# Substitutions in a minibinder against a Chlorobium DUF2914 protein

## The starting design

The starting design was a helical minibinder of 64 residues, modelled against a DUF2914 domain-containing protein from Chlorobium sp.

Target sequence: MAIQFLCLAPIQRAFCANLTIDTPADGASVSWRPIVKGTVDGASTVWVIVHALEKSEYWVQPKVTARKSGQWQIKAYVGNSTPTANIRDFEIKAIANPTETIAEGQVLEVWPVGQLNSKVIKVIRNKQN

Starting binder sequence: MKKEKISKELREELVALIRRGIKKGKYGLQVAAELKAKYGDIVSSESIEDLVGETFESYYEKNQ

Predicted structure:
Amino acid sequence: MAIQFLCLAPIQRAFCANLTIDTPADGASVSWRPIVKGTVDGASTVWVIVHALEKSEYWVQPKVTARKSGQWQIKAYVGNSTPTANIRDFEIKAIANPTETIAEGQVLEVWPVGQLNSKVIKVIRNKQN
Amino acid sequence: MKKEKISKELREELVALIRRGIKKGKYGLQVAAELKAKYGDIVSSESIEDLVGETFESYYEKNQ
Repeated sequence: MAIQFLCLAPIQRAFCANLTIDTPADGASVSWRPIVKGTVDGASTVWVIVHALEKSEYWVQPKVTARKSGQWQIKAYVGNSTPTANIRDFEIKAIANPTETIAEGQVLEVWPVGQLNSKVIKVIRNKQN
Repeated sequence: MKKEKISKELREELVALIRRGIKKGKYGLQVAAELKAKYGDIVSSESIEDLVGETFESYYEKNQ
């Protein structure tokens, strides 16, 4: 039975594979406006959320429309156009079909939840910008 | 995506609003969201985001 828990893996894989962030890589160094890319299955709209680790602020990015292939991308806003020395670590998460209404530019106090949720990645904002 | 044309007058008004936001210390995301809320019926979101990016970049370069 199967060789790799394939019966269980499809269930967990379907949950994990429904919405992913593919770029940037976890731990990557990013500029102010990095391209965030990913894939989604089961939704046509994706929301990207950016969170500075030192703050309780979760910034809703512009709404993203996925291609028919499920591929999506957005030029996100990671912090200020001019970085501050004490805010360099950020987290990025994508969600689809949020359980509460959210809007671009909204600042939330917690991660919003969607019917589809990506893993959270961490990025480091470049000091230059 | 196809480029939307905005009138010179509207473009100048949007740039002025973006510059005001910069002077108040607002983030690009905040300025873009505010403009989309006010002008989203007549200016595409992509055009607003492009203009915000261009204006922020120009503002901090100033002399190039």

The binder's second helix and the loop before it lay against the target's Trp59, Tyr77 and Glu104, while its third helix reached Trp32, Arg33, Ser81 and Thr82. All structures and effects were computed rather than determined by experiment. Each design added one substitution to the best binder so far, the incumbent, and was compared with it.

## Leucine 29 to isoleucine

The binder's Leu29, in the second helix, packed against the target's Trp59, Gln61, Pro62, Tyr77 and Gly105. Computationally, the isoleucine design bound comparably to the incumbent, which was retained. Ile29 kept all these contacts except Pro62, suggesting that the exact branching mattered little.

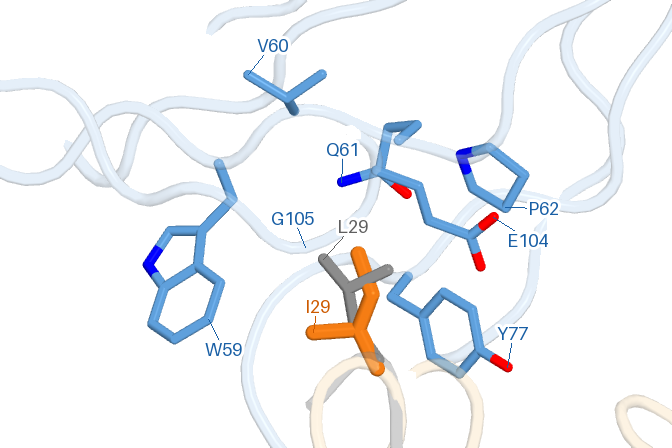
Leucine 29 to isoleucine near Trp59 and Tyr77, with the old side chain gray, the new one orange and target residues blue. Each close-up shows one of several predicted models, with close polar atoms joined by dashes; the text follows the consensus of the predictions, so the two can differ.

## Alanine 32 to proline

Ala32, in the binder's second helix, grazed the target's Tyr77 and Glu104. With proline, binding was predicted to be far looser, and no reliable pose emerged. Proline cannot donate a backbone hydrogen bond and may have distorted the helix.

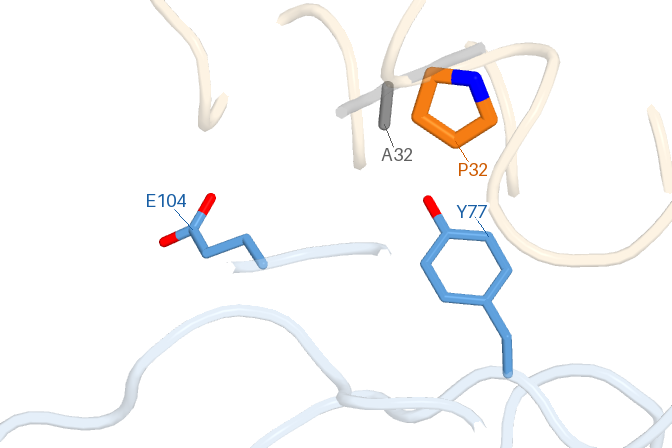
Alanine 32 to proline beside the target's Tyr77 and Glu104.

## Glutamate 49 to tyrosine

Glu49, in the binder's third helix, formed a salt bridge with the target's Arg33 but lay near the similarly charged Glu104. The tyrosine design was predicted to form its complex less readily. Its placement was uncertain, though a bulky ring may have fitted this site poorly.

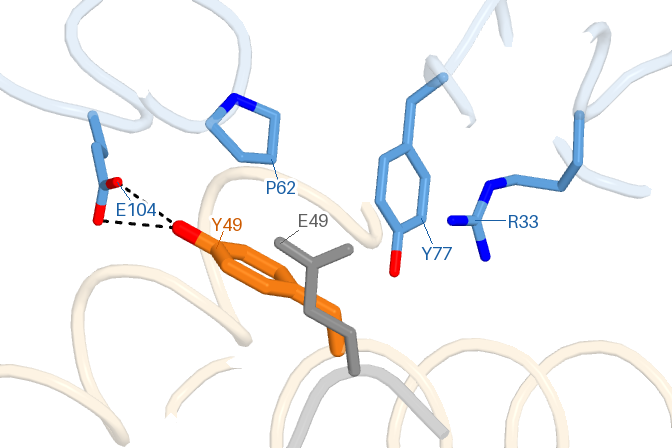
Glutamate 49 to tyrosine near the target's Arg33, Tyr77 and Glu104.

## Alanine 32 to isoleucine

Isoleucine replaced the binder's small Ala32, at the edge of the target's Tyr77 and Glu104. In the calculations, this design bound far less favorably than the incumbent. It could not be placed with confidence, perhaps because the branched side chain lacked room.

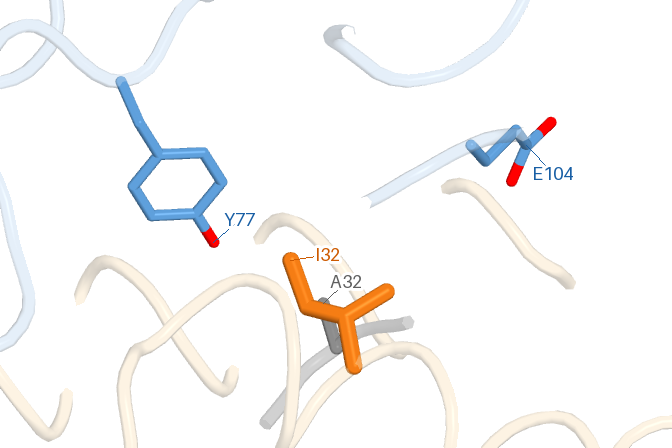
Alanine 32 to isoleucine beside the target's Tyr77 and Glu104.

## Alanine 32 to asparagine

Asparagine put a polar group where the binder's Ala32 lightly touched the target's Tyr77 and Glu104. The predicted binding was looser, again without a dependable pose. Polar and nonpolar replacements had both fared worse, pointing to size as a shared problem.

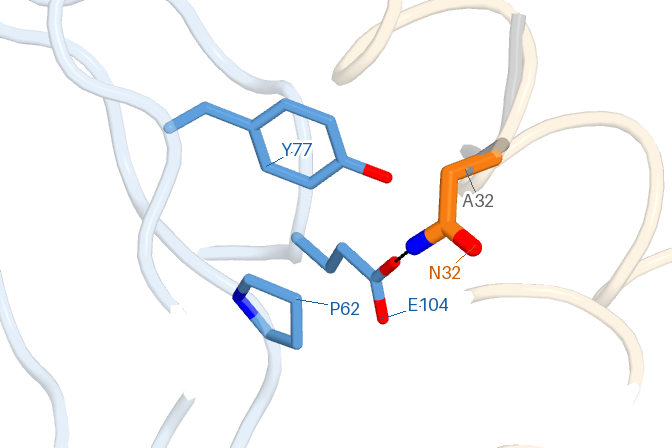
Alanine 32 to asparagine near the target's Pro62, Tyr77 and Glu104.

## Glycine 28 to lysine

Gly28, in the binder's second helix, made only slight contact with the target's Trp32 and Tyr77. With lysine, the complex was expected to form far less readily, and its geometry was unresolved. Glycine probably allowed a close approach that a long side chain obstructed.

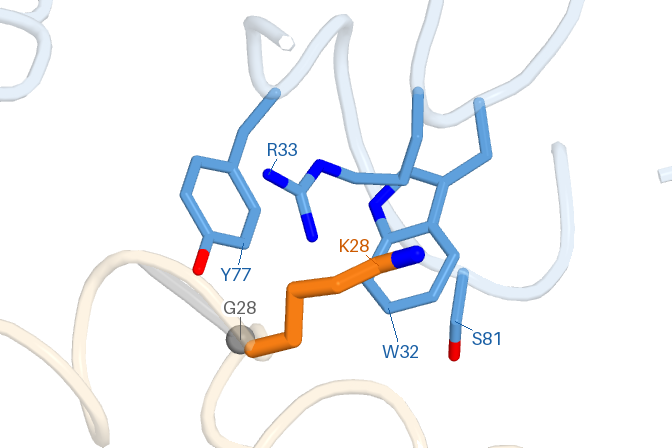
Glycine 28 to lysine, laid onto the earlier design's pose, near the target's Trp32 and Tyr77.

## Glutamate 49 to aspartate

This substitution shortened the binder's Glu49, the salt-bridge partner of the target's Arg33, while keeping its charge. Computationally, the design bound more favorably and became the incumbent. Asp49 gave up the salt bridge but made a backbone hydrogen bond with Arg33, packed against Pro62 and Tyr77, and hydrogen-bonded to Tyr77. A compact acid apparently fitted better than either glutamate or tyrosine.

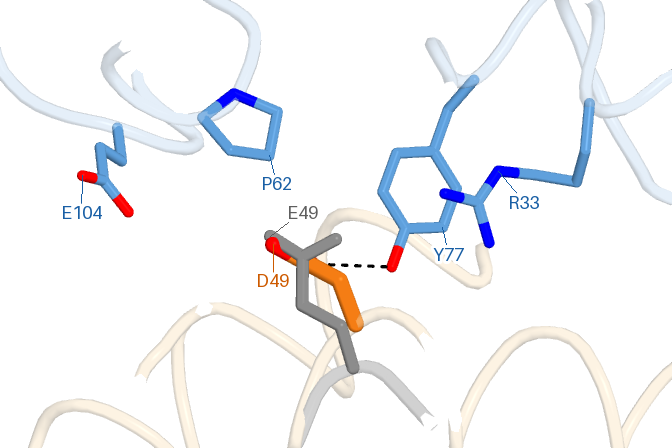
Glutamate 49 to aspartate among the target's Arg33, Pro62 and Tyr77.

## Leucine 29 to glutamate

The binder's Leu29 now rested on the target's Trp59, Pro62, Tyr77 and Gly105. With glutamate, predicted binding was on par with the incumbent, so leucine stayed. Glu29 still packed against both aromatic rings and added a hydrogen bond to Gln61, which may have offset the lost Pro62 and Gly105 contacts.

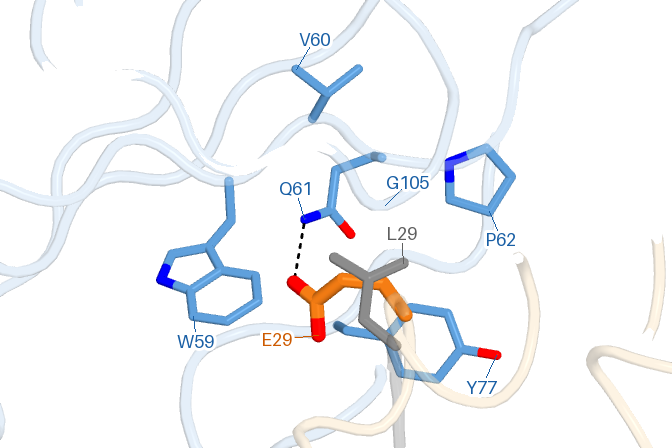
Leucine 29 to glutamate near the target's Trp59, Gln61 and Tyr77.

## Tyrosine 60 to aspartate

Tyr60, late in the binder's third helix, packed against the target's Ser81 and Thr82. The aspartate design was predicted to form its complex more readily and was carried forward. Asp60 hydrogen-bonded to both residues, suggesting that this polar loop was better served by a small acceptor than by an aromatic ring.

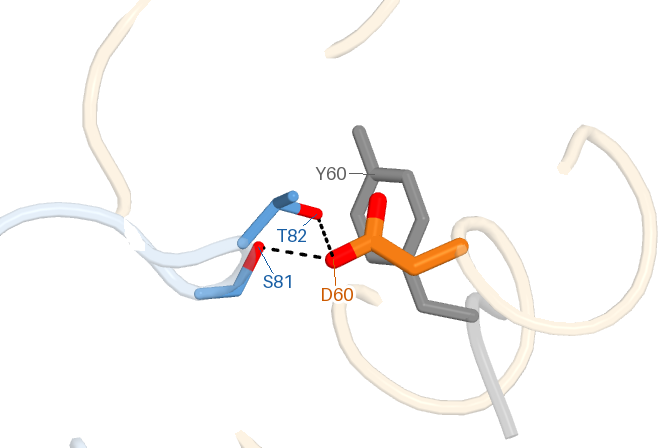
Tyrosine 60 to aspartate beside the target's Ser81 and Thr82.

## Glutamine 30 to methionine

Gln30, in the binder's second helix, lay against the target's Trp59. The methionine design bound comparably in the model and was not adopted. Met30 had no persistent target contact, so the original packing probably contributed little.

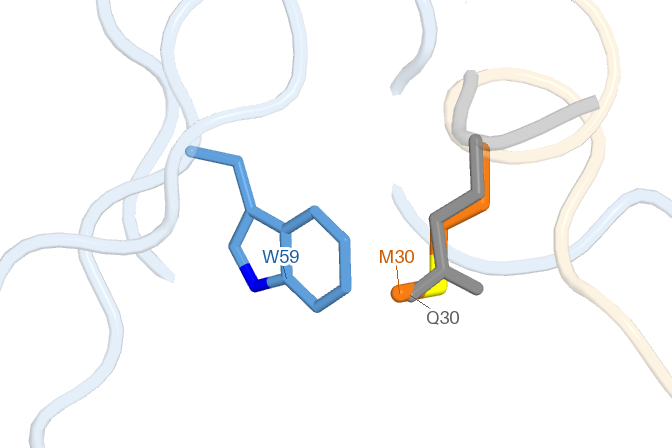
Glutamine 30 to methionine near the target's Trp59.

## Glycine 53 to glutamine

Gly53, in the binder's third helix, only brushed the target's Trp32 and Arg33. With glutamine, binding was predicted to be far tighter, and this design became the incumbent. Gln53 packed against both residues and hydrogen-bonded to Arg33 and Lys75. It probably filled vacant space while offering its amide oxygen to the basic side chains; glutamine also favors helices more than glycine does.

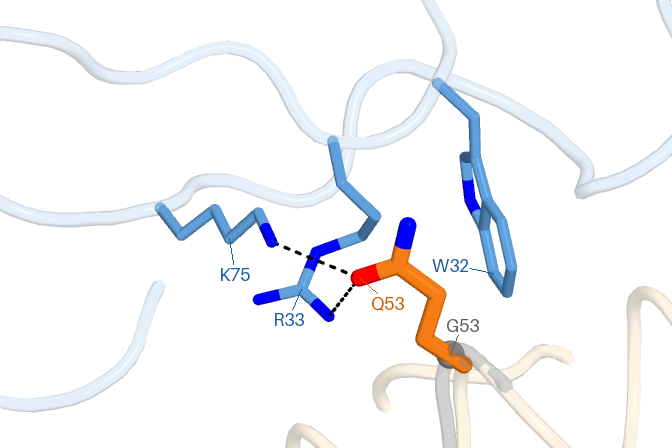
Glycine 53 to glutamine among the target's Trp32, Arg33 and Lys75.

## Asparagine 63 to histidine

Asn63, near the binder's C-terminus, had no lasting contact with the target. With histidine, the complex was expected to form about as readily, and the incumbent stood. His63 likewise stayed clear of the interface.

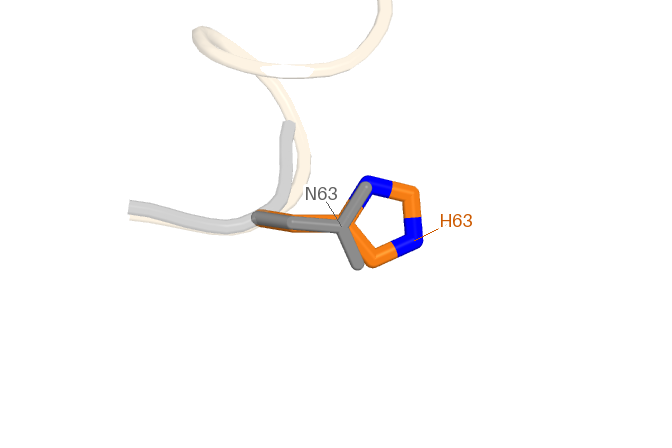
Asparagine 63 to histidine, with no target residue close enough to be drawn.

## Glutamate 9 to alanine

Glu9 sat in the binder's first helix, away from the target. Computationally, the alanine design bound comparably and was set aside. Ala9 made no steady contact either, and the charge here seemed unimportant to the interface.

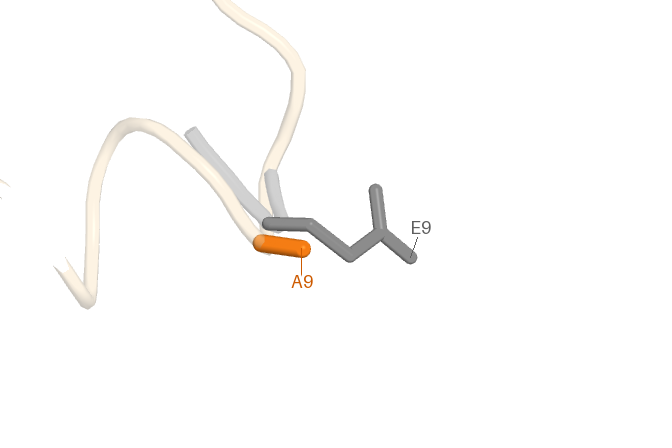
Glutamate 9 to alanine, with no target residue near enough to show.

## Glutamate 57 to phenylalanine

The binder's Glu57, in the third helix, packed against the target's Trp32. Phenylalanine gave looser predicted binding and was rejected. Phe57 also packed against Trp32, but the binder's Gln53, one turn away, lost its hydrogen bond to the target's Lys75. The ring may have disturbed that neighbor without adding a compensating contact.

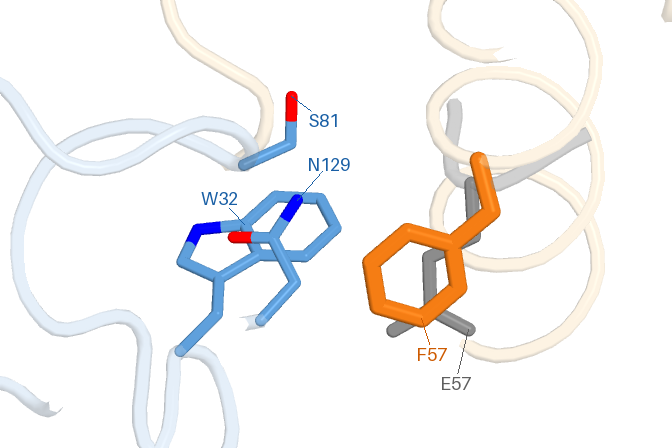
Glutamate 57 to phenylalanine near the target's Trp32 and Ser81.

## Lysine 36 to glycine

Lys36, in the binder's second helix, packed against the target's Glu104 and formed a salt bridge with it. With glycine, the complex was predicted to form less readily, so lysine stayed. Gly36 made no steady contact, and the binder's Ala33 also left Glu104. The binder's Asp49 no longer lay near that like charge, but the relief apparently did not repay the lost salt bridge and packing.

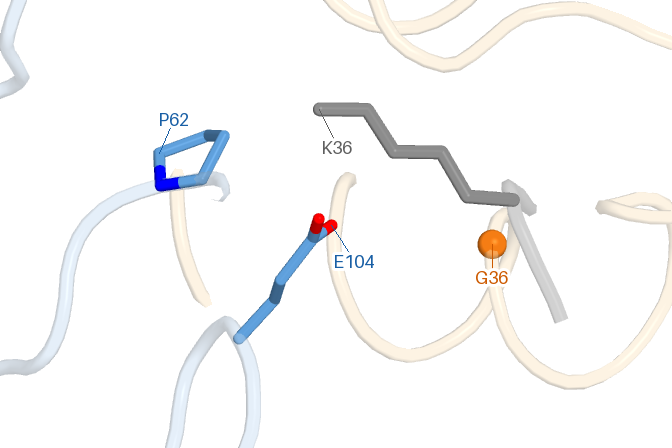
Lysine 36 to glycine near the target's Pro62 and Glu104.

## Glutamine 30 to leucine

Leucine replaced the binder's Gln30, which touched the target's Trp59. The computed binding was comparable, and glutamine was retained. Like methionine, Leu30 did not hold contact with the target, so added hydrophobicity brought no evident gain.

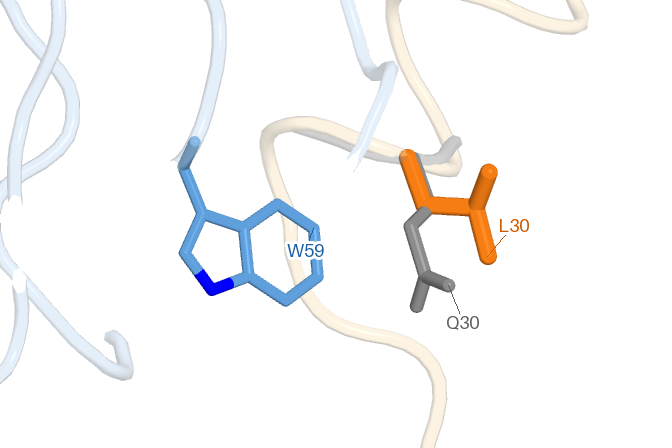
Glutamine 30 to leucine near the target's Trp59.

## Alanine 32 to arginine

In the incumbent, the binder's Ala32 just reached the target's Tyr77. The arginine design was predicted to bind far more loosely and was discarded. Arg32 packed against Pro62 and Tyr77 and formed a salt bridge with Glu104. However, the binder's Ala33 and Asp49 no longer lay near Glu104, and its Gln53 lost the hydrogen bond to the target's Arg33. Consistent with the other replacements here, extra bulk seemed to unsettle the surrounding interface.

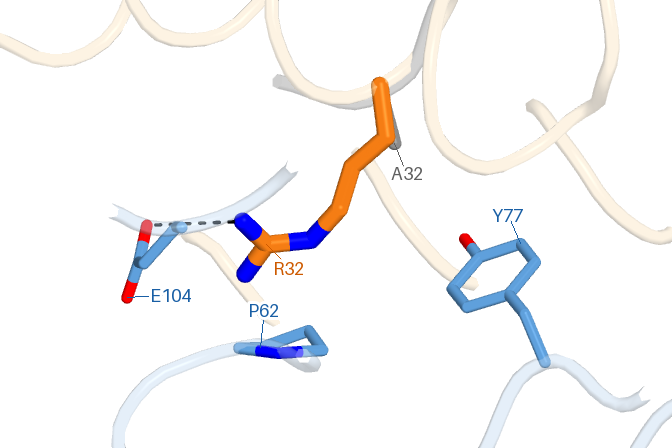
Alanine 32 to arginine among the target's Pro62, Tyr77 and Glu104.

## Tyrosine 27 to lysine

Tyr27, in the loop before the binder's second helix, packed against the target's Trp59. With lysine, the complex was expected to form as readily, leaving the incumbent in place. Lys27 kept the contact, its aliphatic stem presumably standing in for the ring.

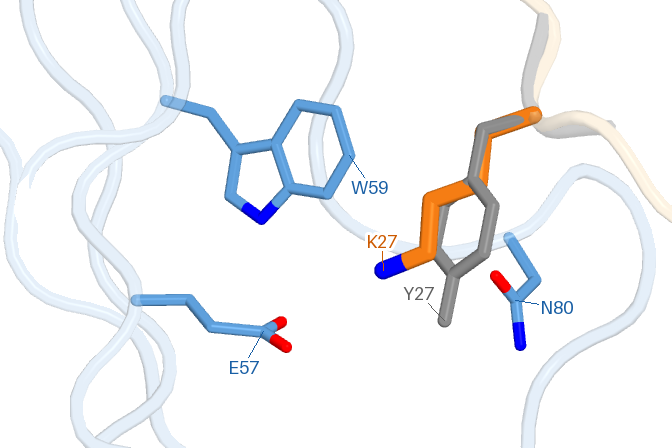
Tyrosine 27 to lysine near the target's Trp59 and Asn80.

## The best design

The best design carried glutamate 49 to aspartate, tyrosine 60 to aspartate and glycine 53 to glutamine, all in the third helix. It was predicted to bind far better than the starting design, with a confidently modelled interface.

Final binder sequence: MKKEKISKELREELVALIRRGIKKGKYGLQVAAELKAKYGDIVSSESIDDLVQETFESYDEKNQ

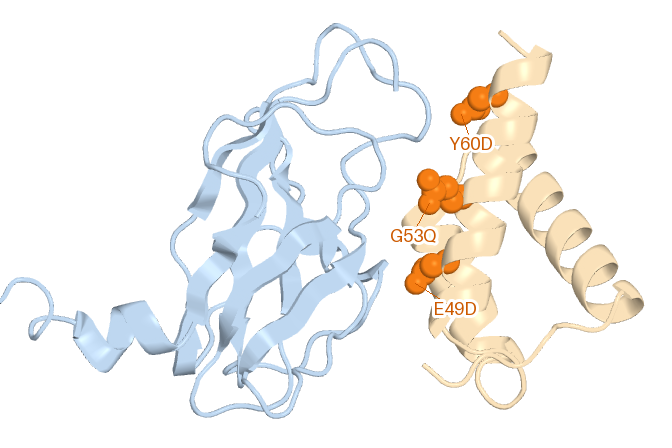
The final complex, with the target pale blue, the binder pale orange and side chains that differ from the start as orange spheres.

## What the target favored

The predictions favored polar side chains of suitable length along the binder's third helix: a short acid at 49 for the target's Tyr77, glutamine at 53 for Trp32, Arg33 and Lys75, and aspartate at 60 for Ser81 and Thr82. The binder's Phe56, never varied, packed against the target's Trp32 and Ser81.

On the second helix, they favored Lys36 opposite the target's Glu104, and a side chain at 29 able to pack against Trp59 and Tyr77, whether leucine, isoleucine or glutamate. Binder positions 9, 27, 30 and 63 tolerated the substitutions tried.

The predictions argued against aromatic rings at binder positions 49, 57 and 60, and most strongly against enlarging Gly28 or Ala32. A small residue that only grazed the target could mark either unused space, as at 53, or a close fit best left alone, as at 28 and 32.